The surface this binder covered was a mostly helical patch, where tyrosines and aliphatic side chains lay among charged residues. It belonged to a transposase IS200-like domain-containing protein from the Parcubacteria group, and the sequence used may be just one domain of that protein.

Target: MVTKPRIIQPNNDYHVYNRSANKLRIFHSDTDYNRWFNKIINIKKQTKTIIIAWAILPNHYHFLLKEPDLKTINSCHFTGSIKTSISQFTSRIENAYTKYYNFKHQHTGIIFQGPYRSLLIKNDAHLKEILYYINGNAVKHKIVSDIDDWPYTSYHDYTNKRKNLSIVDKLPTRRVDPTRRVG

Starting minibinder, 63 residues: MSDELSPADERELRRYAKRVVKLYAEDFGDDDDDDDDFPSKMTERLYKFLKALFLALKRRERQ

Modelled complex:
């Protein structure tokens, strides 16, 4: 059991991912992928989570996310013990999809292998590495040989194939403040 | 219209491709690709489509 969740800090970027329990294929058809995608749209608005990259694969998912600033987080009025946008976003989408999956596919119990993982992105080069990593996953796993054949990645957001349906946020270009990142 | 990479940009993209291949080898899911020459062959496969993504990121930085 992984019991060391890291504190998610405002304005930091995180690689967030999980995979299915027992290598279960949890996305069977376009309908399943589109249900996850539509949940992203709604839950992103609710939690104000910033999406930099994403991929959905048959038995796991990846996000590259930014925690918004503290003022934005506070405007969401999260209740209970979980006070970060990324944690709320990830928990809500996993819970919503699990309910959908169990109902549609006559399944009971968990579909994810445990708590999702989140890893802090250290710098801009690391951010780009993970962005490339996420978007190349379907090719790496030999699901497709050409990424153009896998619709369920943010590759299509960045190459303008998704147009007004893109869920990737435009991050403002800012001058780097050497002191801004210290927690 | 030129979407060609400068020699410096091509070296940068190739470094990212190699780094991504190393990350796949260290994947948390224990994916075991037993291809001979896996790092080299995967690097070339990744390079082709990562170029489009690299150029897209460059365009966004200029906006």
């Amino acid at each position: 059991m992984v019991t060391k969740p890291r504190i998610i800090q405002p304005n930091n970027d995180y690689h967030v991912y999980n995979r299915s329990a027992n290598k279960l294929r949890i996305f069977h058809s376009d309908t399943d992928y589109n249900r996850w995608f539509n949940k992203i749209i709604n839950i992103k608005k609710q939690t104000k989570t910033i999406i930099i990259a994403w991929a959905i694969l048959p038995n796991h998912y990846h996000f590259l996310l930014k925690e918004p600033d503290l003022k934005t987080i506070n405007s969401c009025h999260f209740t209970g013990s979980i006070k970060t946008s990324i944690s709320q976003f990830t928990s809500r989408i996993e819970n919503a999809y699990t309910k959908y999956y169990n109902f549609k596919h006559q399944h009971t119990g968990i579909i994810f292998q445990g708590p999702y993982r989140s890893l802090l992105i250290k710098n801009d080069a690391h951010l780009k590495e993970i962005l490339y990593y996420i978007n190349g996953n379907a090719v790496k796993h030999k699901i497709v040989s050409d990424i153009d054949d896998w619709p369920y990645t943010s590759y299509h957001d960045y190459t303008n194939k998704r147009k007004n349906l893109s869920i990737v946020d435009k991050l403002p270009t800012r001058r780097v403040d050497p002191t801004r990142r210290v927690g | 219209m030129s979407d060609e990479l400068s020699p410096a940009d091509e070296r940068e993209l190739r470094r990212y491709a190699k780094r991504v291949v190393k990350l796949y080898a260290e994947d948390f899911g224990d994916d075991d690709d037993d291809d001979d020459d896996f790092p080299s062959k995967m690097t070339e496969r990744l390079y082709k489509f990562l170029k489009a993504l690299f150029l897209a990121l460059k365009r966004r930085e200029r906006q």

Nothing here was measured: the structures were predicted, and every verdict on binding was inferred from them.

The binder's first helix lay along target E129, Y132 and Y133, and its second reached across target L131, Y132, Y155 and Y158. An aspartate-rich loop joined them. Each mutant was made from the best design so far, called the baseline.

F54->W/E61->D, in the second helix, was a predicted loss. Both aromatic side chains at 54 only grazed target Y132, while the shorter aspartate lost E61's salt bridge to target K128. That bridge is a plausible cause, though the replacements were not tested separately.

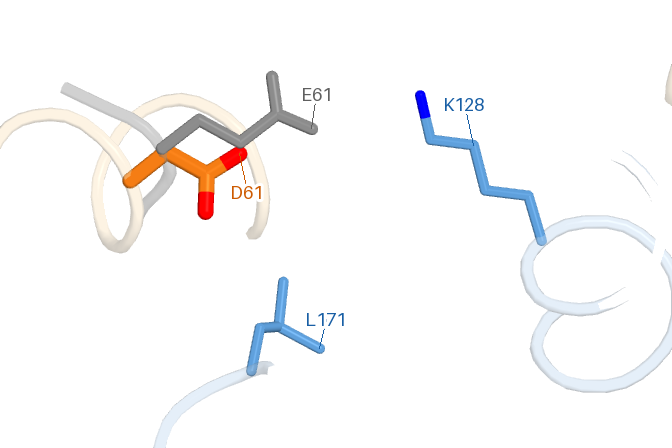
E61->D near target K128 and L171, with the old side chain in gray, the new one in orange and target residues in blue. Dashes in these pictures mark polar contacts in a single prediction; the text goes by what most predictions agree on, which may be fewer bonds.

L57->I made no appreciable difference to the prediction. Isoleucine, the same size as leucine but branched differently, kept this second-helix position against target L131, Y132 and Y158. The baseline retained leucine.

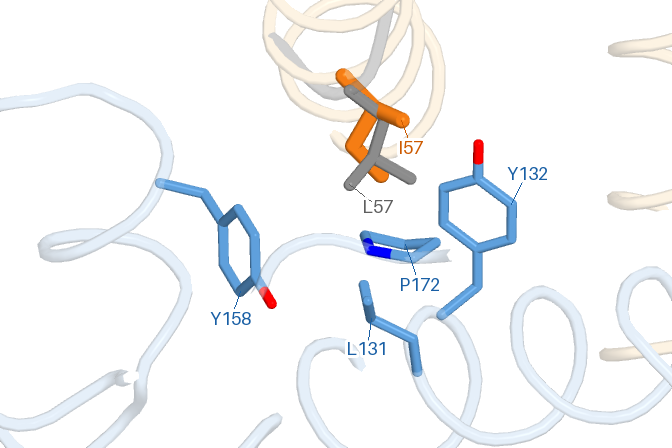
L57->I beside target L131, Y132 and Y158.

D27->N, in the first helix, was computed to be favorable and became the baseline. The aspartate had hydrogen-bonded to target Y133, whereas the neutral asparagine had no consistent partner, so local contacts did not explain the gain. Elsewhere, binder D37 formed a salt bridge with target K142, and binder R45 a hydrogen bond to the backbone of target K140. Removing a charge may have let this region settle differently.

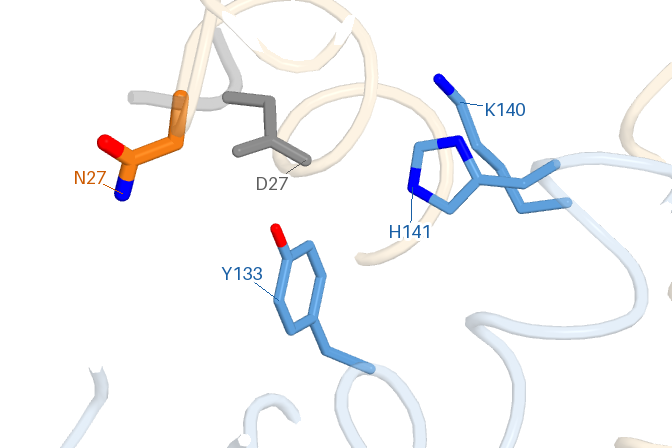
D27->N with target Y133, K140 and H141.

With S6->T/F28->W, the prediction stayed level, and neither replacement was kept. Loop position 6 made no lasting contact either way. In the first helix, F28 had rested on target H15 and Y133; tryptophan reached target H60, H62 and Y133 and hydrogen-bonded to the tyrosine, to no evident benefit.

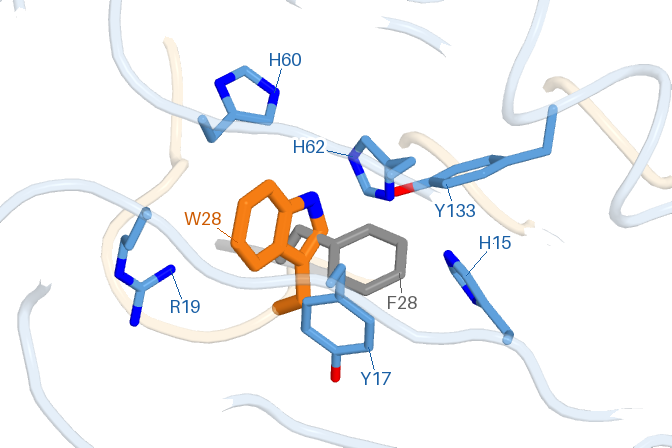
F28->W among target H15, H60, H62 and Y133.

F28->W/F49->I was also computed to be neutral, leaving the baseline alone. This time the tryptophan merely brushed target Y133. In the second helix, isoleucine kept F49's contacts with target I147 and Y155 but exchanged N135 and G136 for V139, while binder R45 lost its hydrogen bonds to the target backbone.

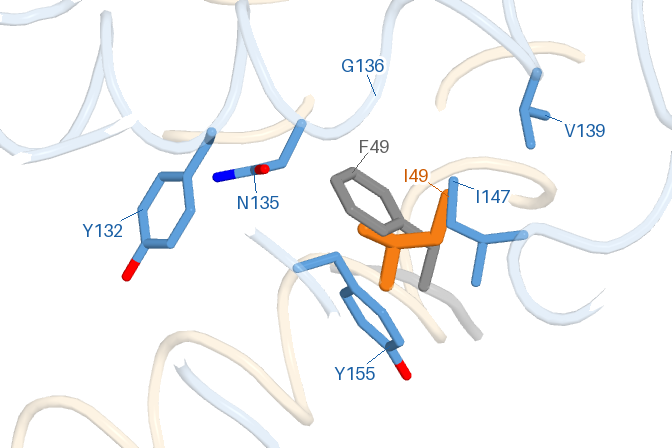
F49->I near target G136, V139, I147 and Y155.

L50->A/L53->M, in the middle of the second helix, brought a predicted loss. Alanine still met target Y132, though with less hydrophobic surface to offer. Methionine kept most of L53's neighbors but lost target Y155, and binder F54 came away from target Y132. Either replacement could have loosened the packing.

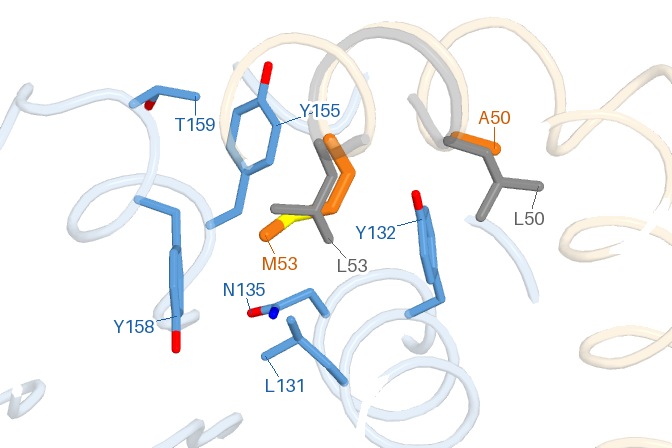
L50->A/L53->M with target L131, Y132, Y155 and Y158.

R45->S/F54->L was computed to be strongly unfavorable. From the second helix, arginine had hydrogen-bonded to the backbone of target V139 and K140; the short serine touched V139 and bonded to the backbone of target S145 instead. The binder shifted, position 54 left target Y132 for P178 and T179, and binder D30 lost its salt bridge to target R19. The blame could not be assigned to one replacement.

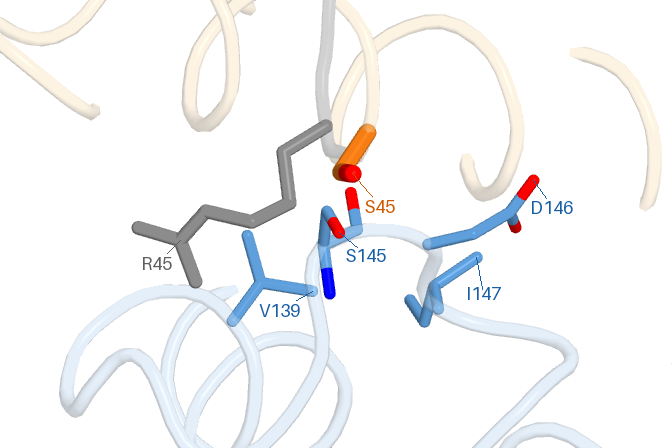
R45->S near target V139 and S145, with the old binder laid onto the new pose.

K58->R produced neither a predicted gain nor a loss, and was not adopted. It preserved the positive charge at a second-helix position where neither side chain engaged the target consistently.

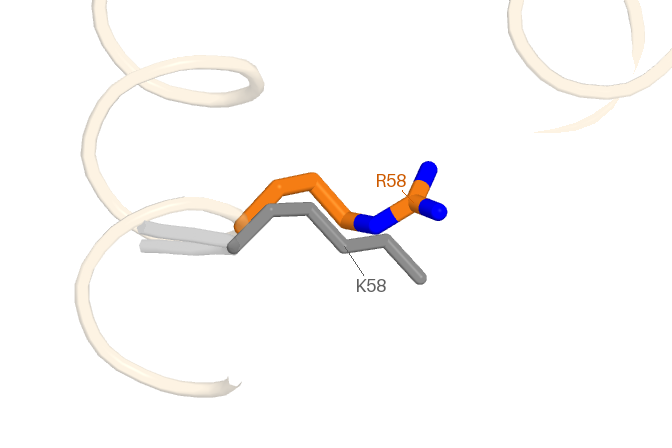
K58->R, with no target residue close enough to draw.

L57->Y caused a large predicted loss. Leucine had nestled against target L131, Y132 and Y158, but tyrosine held only Y158. Binder L53 also parted from target L131, and binder F54 from target Y132. Since isoleucine had been tolerated, the site probably suited a compact aliphatic group better than a bulky ring with a polar tip.

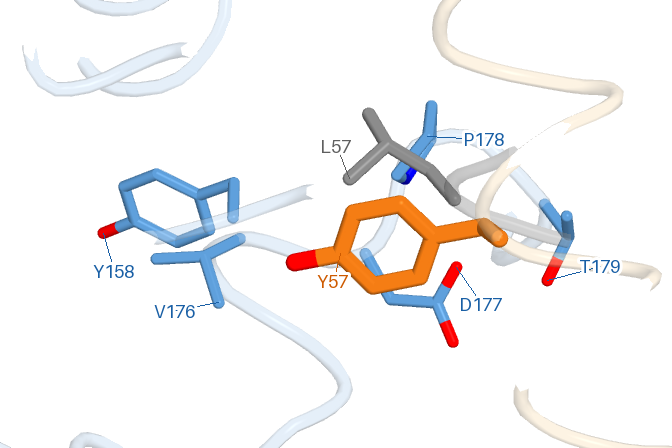
L57->Y near target Y158, V176 and P178, with the old binder laid onto the new pose.

Y24->F/R45->K was computed to be unfavorable. Phenylalanine stayed against the target in the first helix but, lacking a hydroxyl, gave up Y24's hydrogen bonds to the backbone of target Y133, G136 and N137. Lysine likewise lost arginine's backbone bonds and only skimmed target S145. Both replacements removed polar anchors, so this mutant could not distinguish their effects.

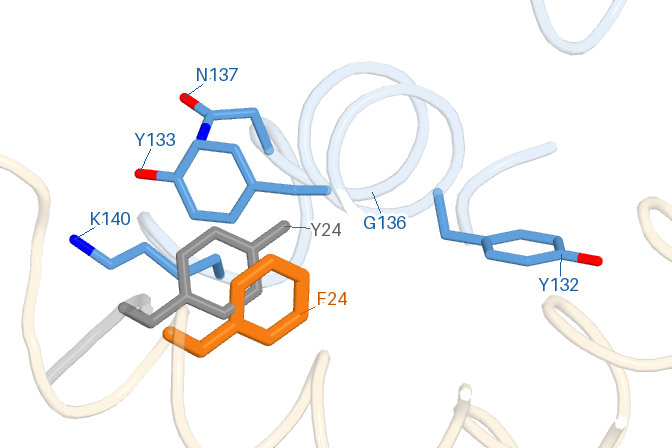
Y24->F beside target Y133, G136, N137 and K140.

A56->L left the prediction essentially unchanged, so alanine stayed. The larger side chain added target Y158 to this second-helix position's contact with target T159. However, binder A52 lost target Y155 and binder L57 lost target L131, perhaps cancelling any benefit.

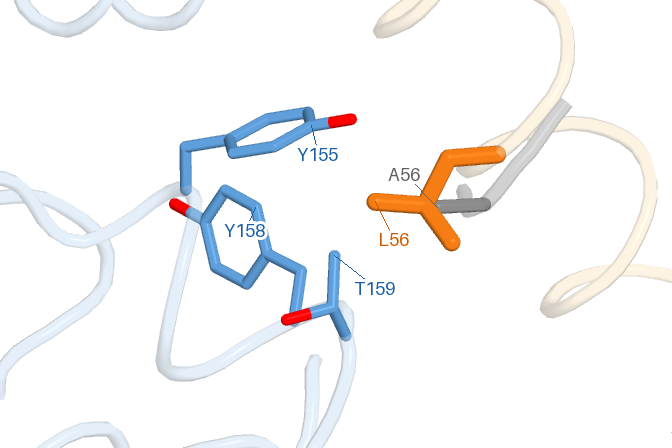
A56->L with target Y155, Y158 and T159.

For V20->M/R60->A, the result was a predicted loss. Methionine in the first helix met target Y132 as valine had. Near the end of the second, alanine gave up arginine's packing against target Y158 and scarcely reached N160. The binder moved, bringing its D9 and L13 onto target T179. Extra bulk at 20 or lost support at 60 could have been responsible.

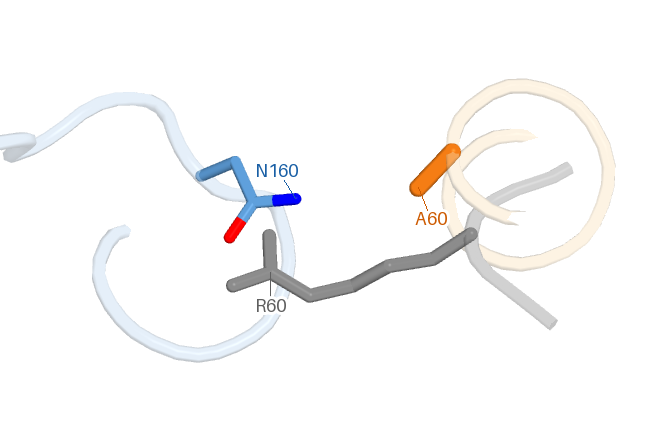
R60->A near target N160, with the old binder laid onto the new pose.

D34->E/A56->R was computed to be highly unfavorable. Loop residue D34 had only grazed target H141, and A56 had sat against target T159. The mutant could not be placed reliably, leaving no new contacts to interpret. A long, charged arginine may have fitted poorly where nonpolar alanine and leucine were accepted, but it was not tested alone.

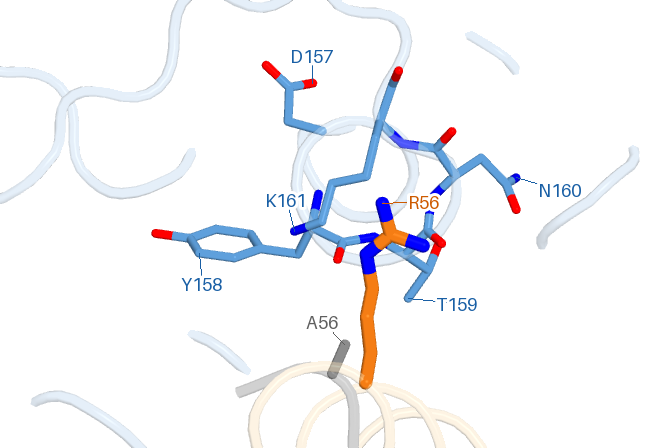
A56->R near target Y158, T159 and K161, with the mutant laid onto the earlier design's pose.

R45->W gave a large predicted loss by itself. It removed the arginine that bonded to the backbone of target V139 and K140, and no dependable binding arrangement emerged. A broad, rigid ring may have been hard to accommodate where a flexible chain had lain.

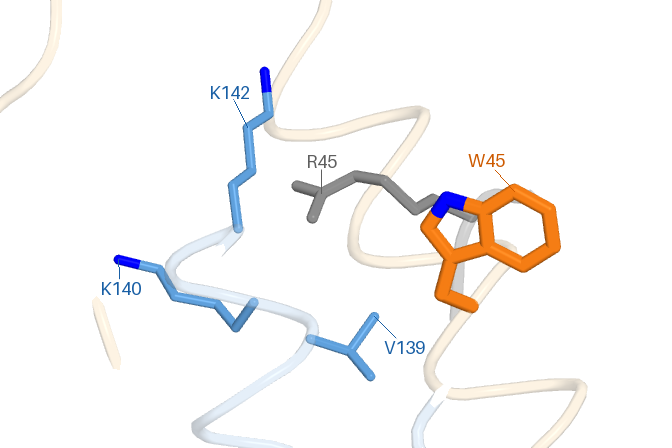
R45->W near target V139, K140 and K142, with the mutant laid onto the earlier design's pose.

R45->K/F49->I delivered a predicted gain, and both replacements joined the baseline. Lysine traded arginine's backbone bonds for light contact with target V139 and S145, and no longer put a positive charge beside target K142. Isoleucine again left target N135 and G136 for V139, keeping I147 and Y155, while binder L46 settled onto target G136. Less repulsion and rearranged packing may have worked together, since neither replacement had brought a gain with its earlier partner.

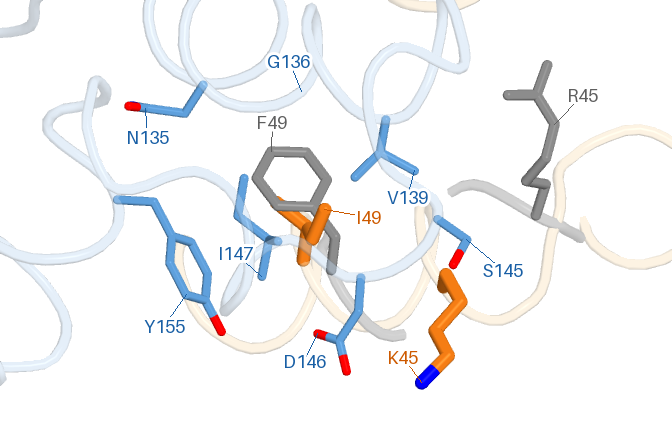
R45->K/F49->I among target V139, S145, I147 and Y155.

On this baseline, F28->W/L53->M was computed to be unfavorable. Position 28 kept target H60 and H141 but swapped Y133 for target R19, and binder N27 also lost touch with target Y133. Methionine retained all of leucine's partners, so any cost at 53 was not apparent from its contacts.

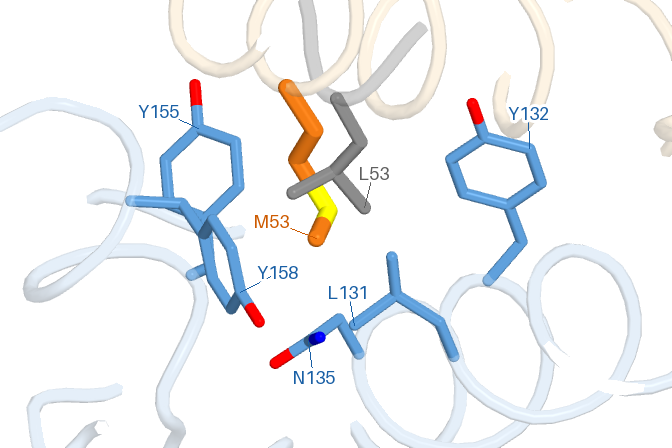
L53->M beside target L131, Y132, N135, Y155 and Y158.

L53->M/K58->R was a predicted loss as well. Position 58 remained free of stable contacts, and methionine again met the same target residues as leucine, although binder F54 slipped off target Y132 and binder A56 off target Y158. Because K58->R had been neutral on an earlier baseline, methionine was the likelier cause. Its flexible, unbranched chain may have filled the site less snugly.

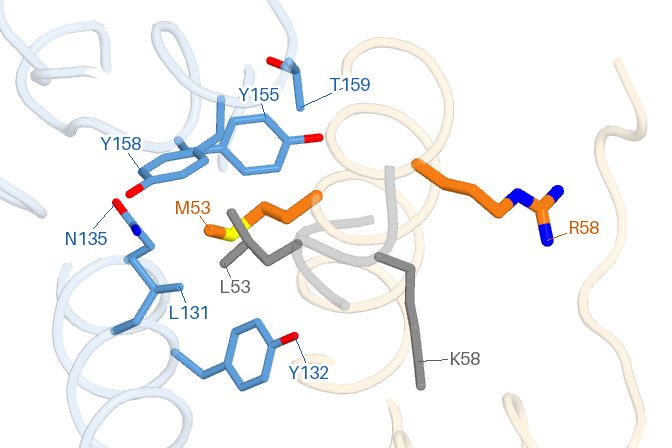
L53->M/K58->R with target L131, Y132, Y155 and Y158.

The best design overall carried D27->N/R45->K/F49->I. It was a predicted gain over the start, with a confidently modelled interface.

Final sequence: MSDELSPADERELRRYAKRVVKLYAENFGDDDDDDDDFPSKMTEKLYKILKALFLALKRRERQ

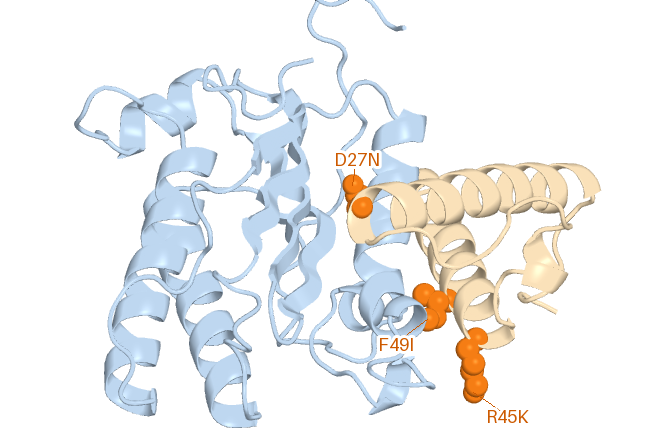
The final complex, with the target in pale blue, the binder in pale orange and side chains that differ from the start as orange spheres.

Against this target, the predictions favored branched aliphatic side chains along the binder's second helix: I49 against target V139, I147 and Y155, L50 against target Y132, and L53 and L57 against target L131, Y132 and Y158. On the first helix, Y16, V20 and L23 covered the area around target E129, Y132 and Y133, while Y24 offered a probably useful hydroxyl to the target backbone. Neutral asparagine was preferred to aspartate at 27, where it hydrogen-bonded to target Y133 in the final model, and lysine at 45 was favored when paired with I49. Salt bridges joined binder R19 to target E129 and binder E61 to target K128, and binder R60 leaned on target Y158.

The clearest things to avoid were tyrosine at binder position 57 and tryptophan at 45, followed by methionine at 53, which accompanied a predicted loss whenever it appeared. Arginine at 56, serine at 45 and shorter side chains at 50, 60 or 61 were suspect, but only on the evidence of paired replacements. Extra bulk at 28 or 56 brought no predicted gain, suggesting that fit mattered more on this surface than size.